Engineer: How does a nanobody grip a site where acidic side chains, basic ones and exposed backbone surround a small nonpolar patch? The target is a helix-turn-helix protein from Alphaproteobacteria.

Target sequence: MISIEQIRAARGLLGWSQTDLAEAAGRSLPTIKRLERESDDGSAVSEDVRDAVRAALEKAGVEFIPENGGGAGVRMRKRKR

Starting nanobody: EVQLVESGGGVVQPGRSLRLSCAASGYFIAGNRMHWVRQAPGKGLEWIGNILLNGFARYNPSLKSLVTISRDDSTNTLYLQMNSLRAEDTAIYYCAKERGSTTPSGNIDYLEYWGKGTLVTVSS

Here is the predicted structure of the unmutated complex.
Amino acid sequence: MISIEQIRAARGLLGWSQTDLAEAAGRSLPTIKRLERESDDGSAVSEDVRDAVRAALEKAGVEFIPENGGGAGVRMRKRKR
Amino acid sequence: EVQLVESGGGVVQPGRSLRLSCAASGYFIAGNRMHWVRQAPGKGLEWIGNILLNGFARYNPSLKSLVTISRDDSTNTLYLQMNSLRAEDTAIYYCAKERGSTTPSGNIDYLEYWGKGTLVTVSS
């Protein structure tokens, strides 16, 4: 499960506001604000919302990096050509 | 480097349909709002519509029945389908990329990258 910090960092990589993320994920701005207020697991929002947010960020080019000896992270996926 | 290349223009007869393409490179089209804008000879720029981050399109109300905007994220390409073309649809058609922050629909001052355009001539 991706963290709130990874979501905020991903938005930063894309230059997206919370409004942009809401549009991309098909959710309301209050829902995105609620999601990003959670500090550790986002349990105040549904799994559907978190999945939609993750999918929108990945579609826009974000890659979520799991823990693998270092801490979890985010980066931009390289575009082919 | 962001590049936008329109194609598919040409001479068509009134009443026919035409699909324009806009090949984008240097960024992911799915993460950016994209627009179609046209300029008829001797006229100003006219906003046609855009595609939102969620993939839904919005249109200039005066053109809504005539146009459809779509994108193919796998080929990083934006499309403009035009139907029932009329002589007044003769124009150079541009695709453009928004700066990033959301702006009111149809505000072309926030379009930071533009293609070179493709000419559509509707003539009998």
């Amino acid at each position: 499960m991706i963290s709130i910090e990874q979501i905020r960092a991903a938005r930063g990589l894309l230059g997206w506001s919370q409004t942009d993320l809401a549009e991309a994920a098909g959710r309301s701005l209050p829902t995105i604000k609620r999601l990003e207020r959670e500090s550790d697991d986002g349990s105040a929002v549904s799994e559907d919302v978190r999945d939609a947010v993750r999918a929108a960020l990945e579609k826009a080019g974000v890659e979520f990096i799991p823990e693998n000896g270092g801490g979890a992270g985010v980066r931009m996926r390289k575009r082919k050509r | 480097e962001v590049q936008l290349v329109e194609s598919g223009g040409g001479v068509v007869q009134p009443g026919r349909s035409l699909r324009l393409s806009c090949a984008a490179s240097g960024y992911f089209i799915a993460g950016n709002r994209m627009h179609w804008v046209r300029q008829a000879p001797g006229k100003g720029l006219e906003w046609i519509g855009n595609i939102l981050l969620n993939g839904f399109a919005r249109y200039n109300p005066s053109l809504k029945s005539l146009v459809t905007i779509s994108r193919d994220d796998s080929t990083n390409t934006l499309y403009l389908q035009m139907n029932s073309l009329r002589a007044e649809d003769t124009a150079i058609y541009y695709c453009a990329k928004e700066r990033g922050s959301t702006t009111p629909s149809g505000n072309i001052d926030y379009l930071e990258y533009w293609g070179k355009g493709t000419l559509v001539t509707v003539s009998s």

Analyst: It has to accommodate target Asp20 and Glu23 on a helix, Gly15 and Trp16 in the preceding loop, and the positive charges of Lys59, Arg77 and Arg79. Numbering is sequential along each chain, with no antibody scheme. All structures and effects on binding here come from computational prediction rather than laboratory measurement. Each variant is made from, and compared with, the best design so far, called the reference.

Engineer: Suppose p.Arg33His + p.Gly100His were introduced into the binder. What would happen to its binding?

Analyst: It would probably weaken greatly. Binder Arg33, in CDR1, forms salt bridges with target Asp20 and Glu23, while Gly100 in CDR3 only grazes that aspartate. Histidine is shorter than arginine and mostly uncharged, so lost charge pairing is plausible, but the variant has no reliable pose and the two effects cannot be separated.

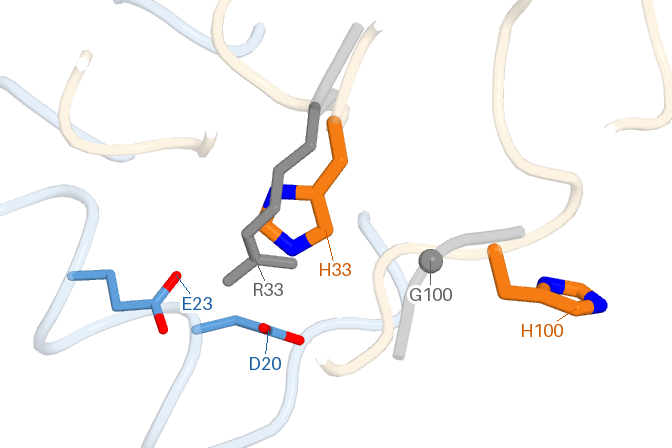
The p.Arg33His + p.Gly100His replacements, with old side chains gray, new ones orange, and target Asp20 and Glu23 blue. These views use one predicted model apiece and draw its polar contacts as dashes; the text goes by what most predictions agree on, which may be fewer bonds.

Engineer: Would you classify p.Gly31Ile + p.Leu53Arg + p.Thr102Lys as affinity-enhancing, affinity-reducing or neutral?

Analyst: Strongly affinity-reducing, by prediction. In the reference, CDR1's Gly31 makes a backbone hydrogen bond to target Trp16, CDR2's Leu53 lies against target Trp16, Asp20, Glu23 and Ala24, and CDR3's Thr102 brushes Asp20. The new placement is uncertain. Crowding at position 31 or a charge on the partly nonpolar patch could be responsible.

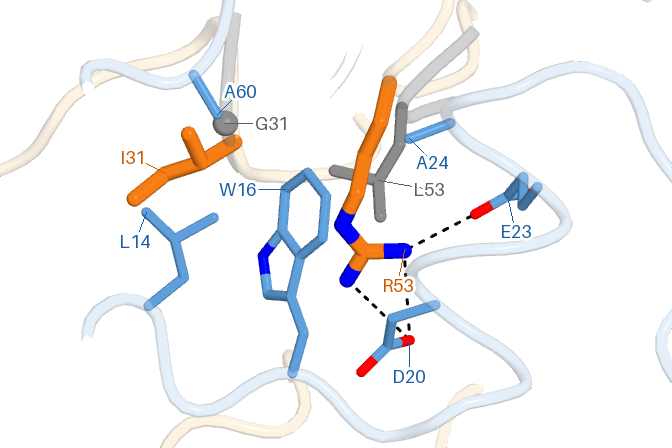
The p.Leu53Arg + p.Gly31Ile replacements with target Trp16, Asp20, Glu23, Ala24 and Ala60.

Engineer: Does p.Phe28Ser + p.Thr103Ser strengthen or weaken the complex?

Analyst: It is predicted to weaken it sharply. The ring of Phe28 in CDR1 rests on target Ala60, Gly61, Arg77 and Arg79, a surface serine is too small to cover. Binder Thr103 has no lasting contact, so I suspect the missing ring, though no dependable pose shows this.

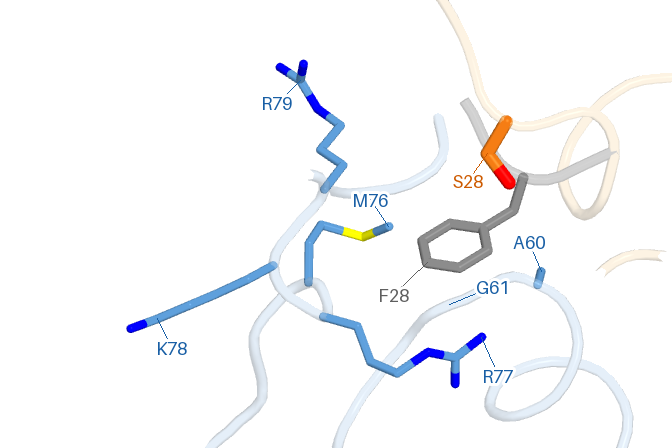
The p.Phe28Ser replacement with target Ala60, Gly61, Arg77 and Arg79.

Engineer: Should I expect p.Arg33Lys to boost binding?

Analyst: No, expect a decline. Lysine keeps the positive charge, yet the binder cannot be placed with confidence. Charge alone therefore seems insufficient: arginine's broad guanidinium group may span target Asp20 and Glu23 as a single amino group cannot.

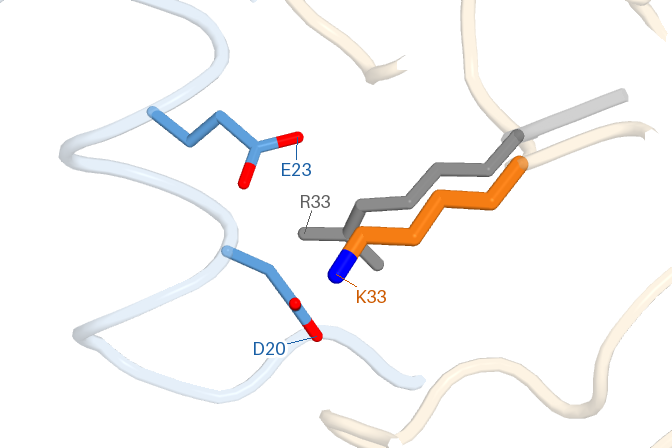
The p.Arg33Lys replacement beside target Asp20 and Glu23.

Engineer: Suppose someone swapped in p.Leu53Ile + p.Ser101Asn. Would that be an upgrade?

Analyst: No, a large predicted downgrade. Binder Leu53 both packs against the target and hydrogen-bonds through its backbone to target Glu23. Isoleucine branches nearer the backbone and might spoil that fit. CDR3's Ser101 has no regular partner here, but with the new pose unresolved, its replacement may also contribute.

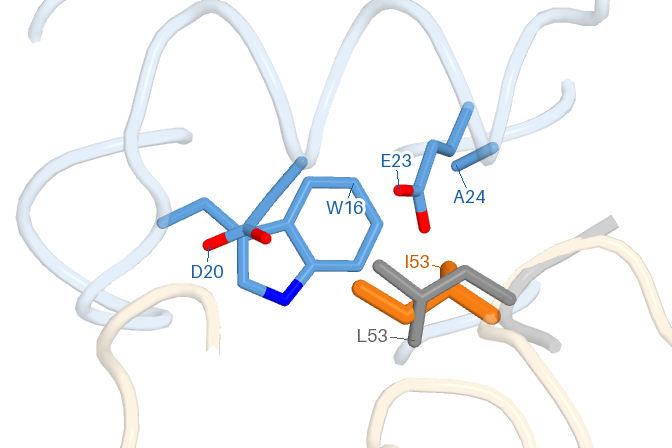
The p.Leu53Ile replacement with target Trp16, Asp20, Glu23 and Ala24.

Engineer: Is binding enhanced by p.Arg33Asn + p.Asn54Met?

Analyst: No, modelled binding is much diminished. Asparagine at 33 cannot form arginine's salt bridges. In CDR2, Asn54 hydrogen-bonds to the backbone of target Glu23 and leans on Glu23 and Ala24, and methionine's side chain cannot donate that bond. Either loss could matter, and no clear arrangement emerges.

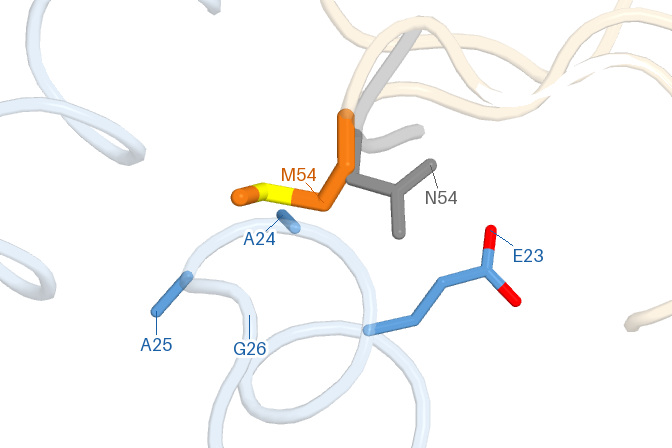
The p.Asn54Met replacement laid onto the reference pose, with target Glu23 through Gly26.

Engineer: What would happen to binding if p.Gly31Ala were introduced?

Analyst: It would likely improve. Binder Ala31 keeps the backbone hydrogen bond to target Trp16, and its methyl group now meets target Ala60. It probably fills a small nonpolar gap and may also steady CDR1. This variant becomes the reference.

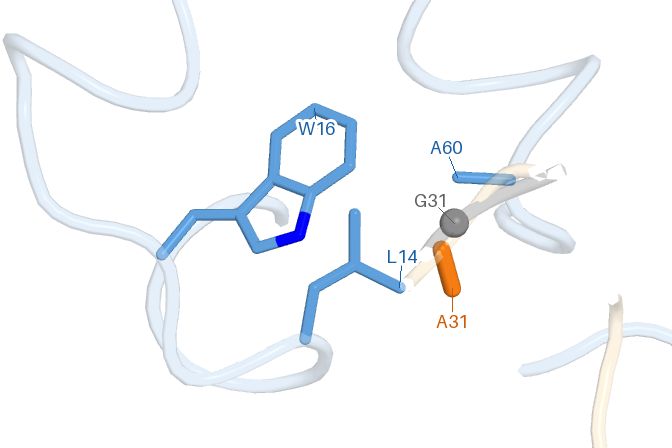
The p.Gly31Ala replacement with target Leu14, Trp16 and Ala60.

Engineer: How would you classify the effect of p.Ile108Leu on affinity?

Analyst: About neutral, as computed. Neither side chain at this CDR3 position stays in touch with the target, so moving a branch presumably leaves the interface alone. The reference keeps Ile108.

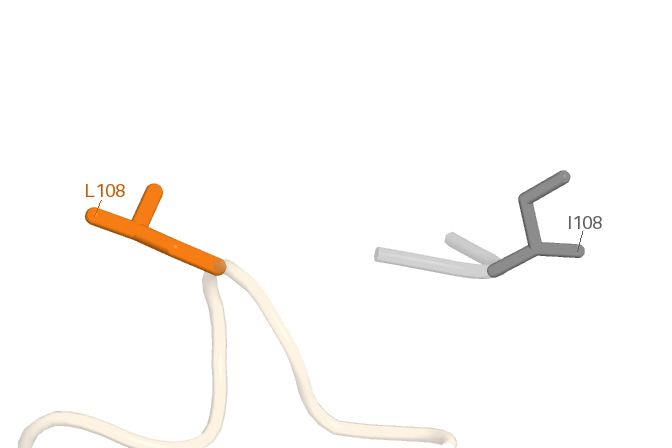
The p.Ile108Leu replacement, with the old binder laid onto the new pose and no target residue near enough to draw.

Engineer: Is the complex stronger or weaker with p.Ala57Thr + p.Gly100Pro?

Analyst: Stronger, in the prediction. Binder Pro100 settles against target Gly15, which glycine only skimmed. Its neighbours engage too: Ser101 hydrogen-bonds to target Asp20, and Thr102 bonds to the backbone of Gly15 through both backbone and side chain. Proline's rigidity may hold CDR3 in a suitable shape. Position 57 in CDR2 has no persistent contact either way, although neither replacement is tested alone. Both carry forward.

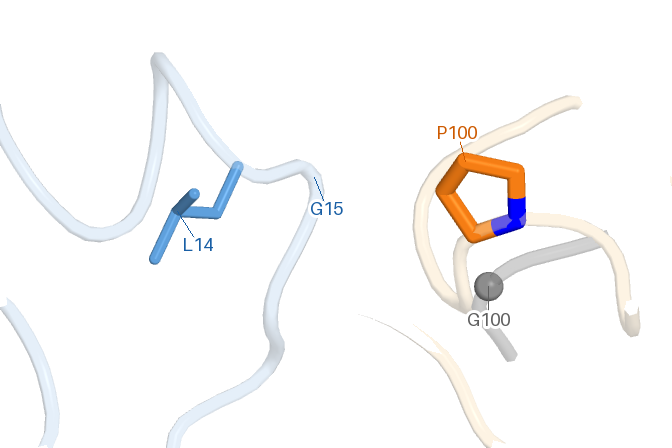
The p.Gly100Pro replacement beside target Leu14 and Gly15.

Engineer: Is a boost likely from p.Ala30Gly?

Analyst: No, expect a steep decline. Binder Ala30 rests against target Lys59, and the glycine variant has no trustworthy pose. Removing the methyl group probably costs that packing and loosens CDR1.

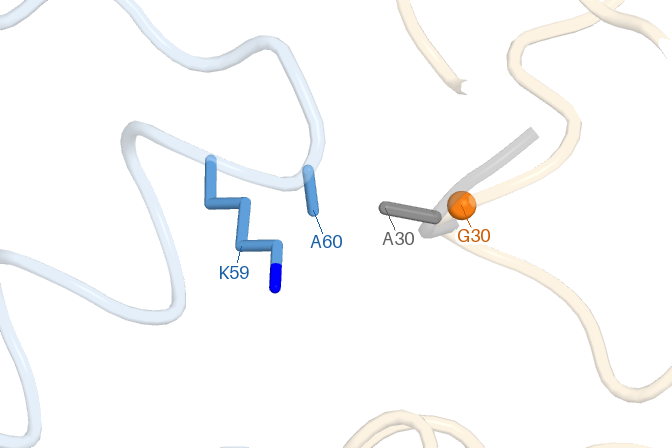
The p.Ala30Gly replacement with target Lys59 and Ala60.

Engineer: Would swapping in p.Thr57Ala + p.Thr102Val + p.Glu112Asp be an upgrade?

Analyst: Yes, a predicted upgrade. Binder Val102 gives up threonine's side-chain hydrogen bond, keeps the backbone pairing and packing with target Gly15, and adds contact with target Trp16. A methyl may suit that aromatic neighbour better than a hydroxyl. Framework Arg71 also no longer sits near the like charge of target Lys59. Binder positions 57 and 112 lack steady contacts before and after, but credit cannot go to one replacement. All three enter the reference, restoring Ala57.

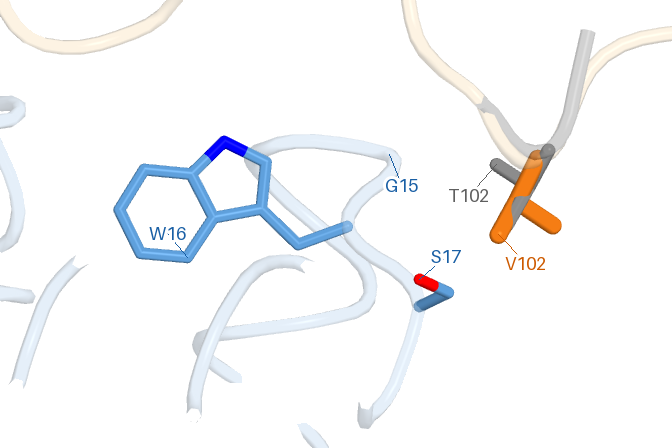
The p.Thr102Val replacement with target Gly15, Trp16 and Ser17.

Engineer: Does p.Ala31Phe enhance binding?

Analyst: No, expected binding is greatly diminished. Alanine fits against target Ala60 while its backbone bonds to Trp16, whereas phenylalanine leaves the pose undetermined. The space probably admits a methyl but not a ring, which also fits the earlier variant containing Ile31.

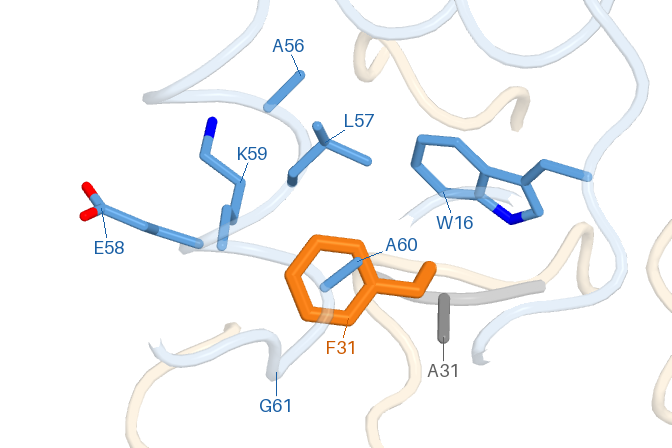
The p.Ala31Phe replacement laid onto the reference pose, with target Trp16 and Ala56 through Gly61.

Engineer: Suppose the binder carried p.Ala30Gln + p.Asn54His. What then?

Analyst: Binding would probably weaken. Binder Gln30 still touches target Lys59 and adds a hydrogen bond to its backbone. Binder His54 stays against target Glu23 and Ala24 but loses asparagine's hydrogen bond. In the framework, Asp73 loses its packing with Lys59, and Arg71 approaches that lysine again. These costs appear to outweigh the new bond.

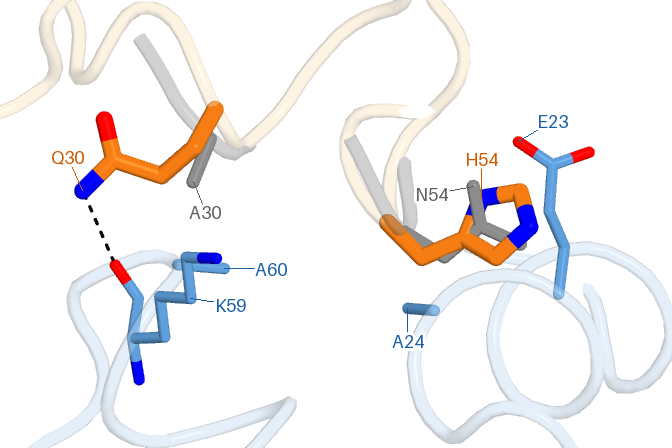
The p.Ala30Gln + p.Asn54His replacements with target Glu23, Ala24, Lys59 and Ala60.

Engineer: Is p.Phe28Gln + p.Asn54Val affinity-enhancing, affinity-reducing or neutral?

Analyst: Markedly affinity-reducing, in the model. Binder Phe28 covers target Ala60, Gly61 and Arg77 through Arg79 in the reference, and glutamine offers no comparable aromatic face. Valine at 54 has no side-chain donor for the backbone of target Glu23. Without a credible pose, both explanations remain inferences.

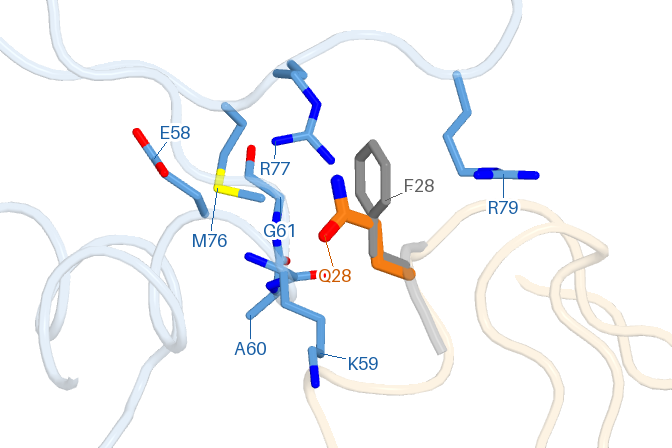
The p.Phe28Gln replacement laid onto the reference pose, with target Ala60, Gly61, Arg77 and Arg79.

Engineer: Does p.Phe28Trp + p.Leu53Phe strengthen the complex or weaken it?

Analyst: Weakens it, by prediction. Binder Trp28 retains most of the ring's contacts, losing target Lys78 but gaining a hydrogen bond to the backbone of Arg77. Binder Phe53 keeps leucine's partners, and framework Arg71 comes near target Lys59. That repulsion or strain from larger side chains may contribute, but the contacts do not clearly explain the decline.

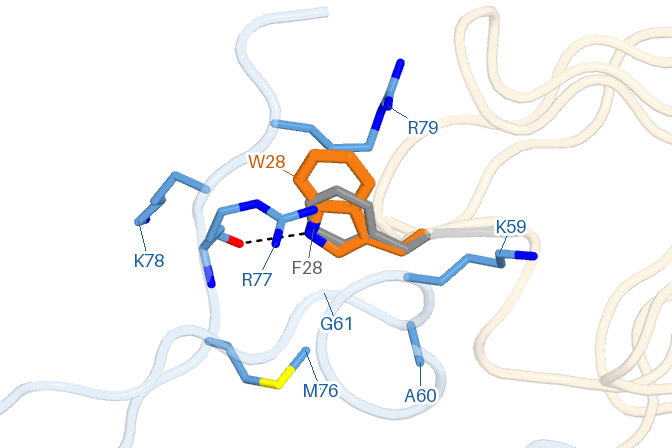
The p.Phe28Trp replacement with target Lys59 through Gly61 and Met76 through Arg79.

Engineer: Should I expect a boost from p.Tyr27Trp + p.Arg33Tyr + p.Val102Glu?

Analyst: No, expect a large drop. CDR1's Tyr27 only grazes target Arg79, so the other replacements are likelier causes. Tyrosine at 33 cannot form salt bridges, and glutamate at 102 puts a negative charge where valine meets target Gly15 and Trp16, near Asp20. The resulting geometry is uncertain.

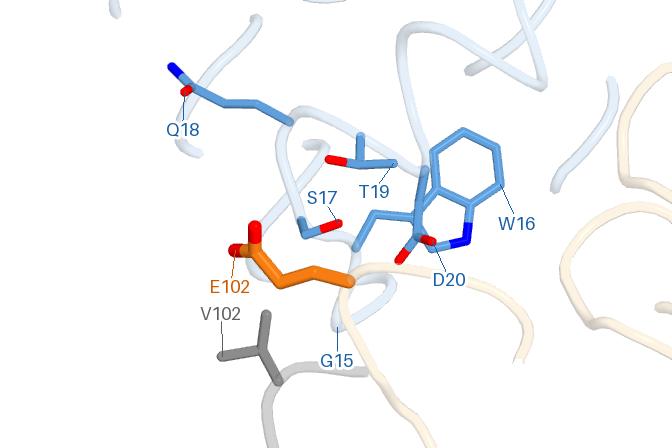
The p.Val102Glu replacement laid onto the reference pose, with target Gly15 through Asp20.

Engineer: If someone swapped in p.Tyr27Arg + p.Leu53Trp, would that be an upgrade?

Analyst: No, a major computed downgrade. Tryptophan may be too bulky for leucine's place against the target helix, and arginine at 27 could repel target Arg79. There is no settled pose to distinguish these possibilities.

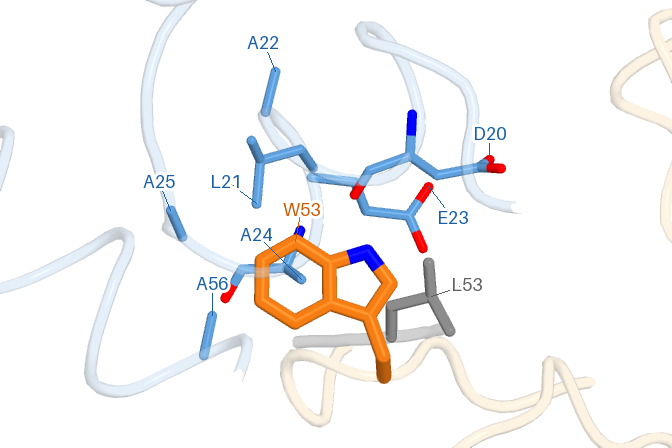
The p.Leu53Trp replacement laid onto the reference pose, with target Asp20 through Ala25.

Engineer: Is binding enhanced by p.Tyr27Trp + p.Leu53Ile + p.Ser101Gly?

Analyst: No, it is predicted to be far weaker. In the reference, binder Ser101 pairs backbones with target Gly15 and hydrogen-bonds to Asp20. Glycine removes the hydroxyl and may loosen CDR3, while isoleucine may again fit poorly at 53. The pose is unreliable, and a cost from Trp27 cannot be excluded.

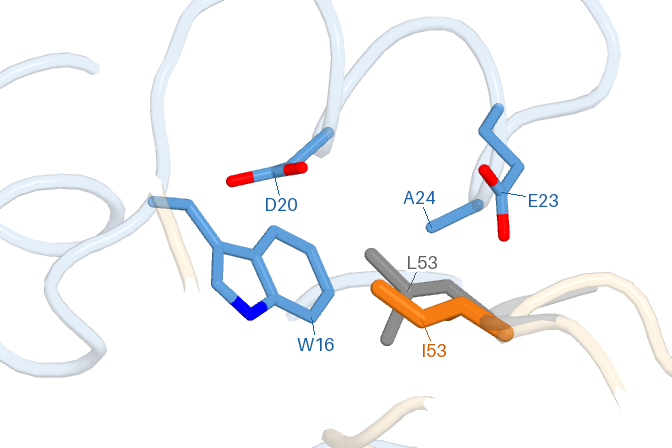
The p.Leu53Ile replacement beside target Trp16, Asp20, Glu23 and Ala24.

Engineer: Which design ranks best overall?

Analyst: The one that differs from the start by p.Gly31Ala + p.Gly100Pro + p.Thr102Val + p.Glu112Asp. Its predicted binding is far better than the starting nanobody's, and its interface is modelled with confidence.

Its sequence: EVQLVESGGGVVQPGRSLRLSCAASGYFIAANRMHWVRQAPGKGLEWIGNILLNGFARYNPSLKSLVTISRDDSTNTLYLQMNSLRAEDTAIYYCAKERPSVTPSGNIDYLDYWGKGTLVTVSS

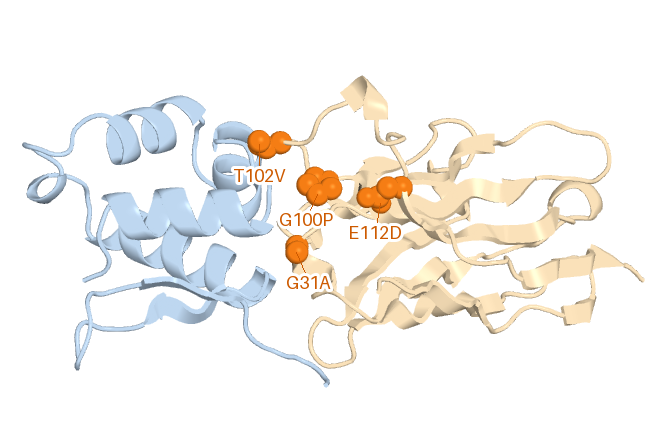
The whole final complex, with the target pale blue, the binder pale orange, and side chains that differ from the start as orange spheres.

Engineer: So what does this target want from a binder?

Analyst: In CDR1, the predictions favor phenylalanine at 28 against target Ala60, Gly61 and the basic loop, alanines at 30 and 31 against target Lys59 and Ala60, and arginine at 33 bridging target Asp20 and Glu23. In CDR2, they favor leucine at 53 on target Trp16 and the adjacent helix, and asparagine at 54 bonding to the backbone of Glu23. Binder Leu52 also touches Glu23, though no variant tests it. In CDR3, they favor rigid Pro100, hydrogen-bonding Ser101 and nonpolar Val102 along target Gly15, Trp16 and Asp20.

The preferences at binder positions 30, 31 and 33 are the clearest because single replacements isolate them. There the predictions argue against glycine at 30 or 31, bulk at 31, and even lysine at 33. The combined variants also suggest avoiding nonaromatic polar residues at 28, beta branching or large rings at 53, loss of the hydrogen bonds at 54 and 101, and charge at 102.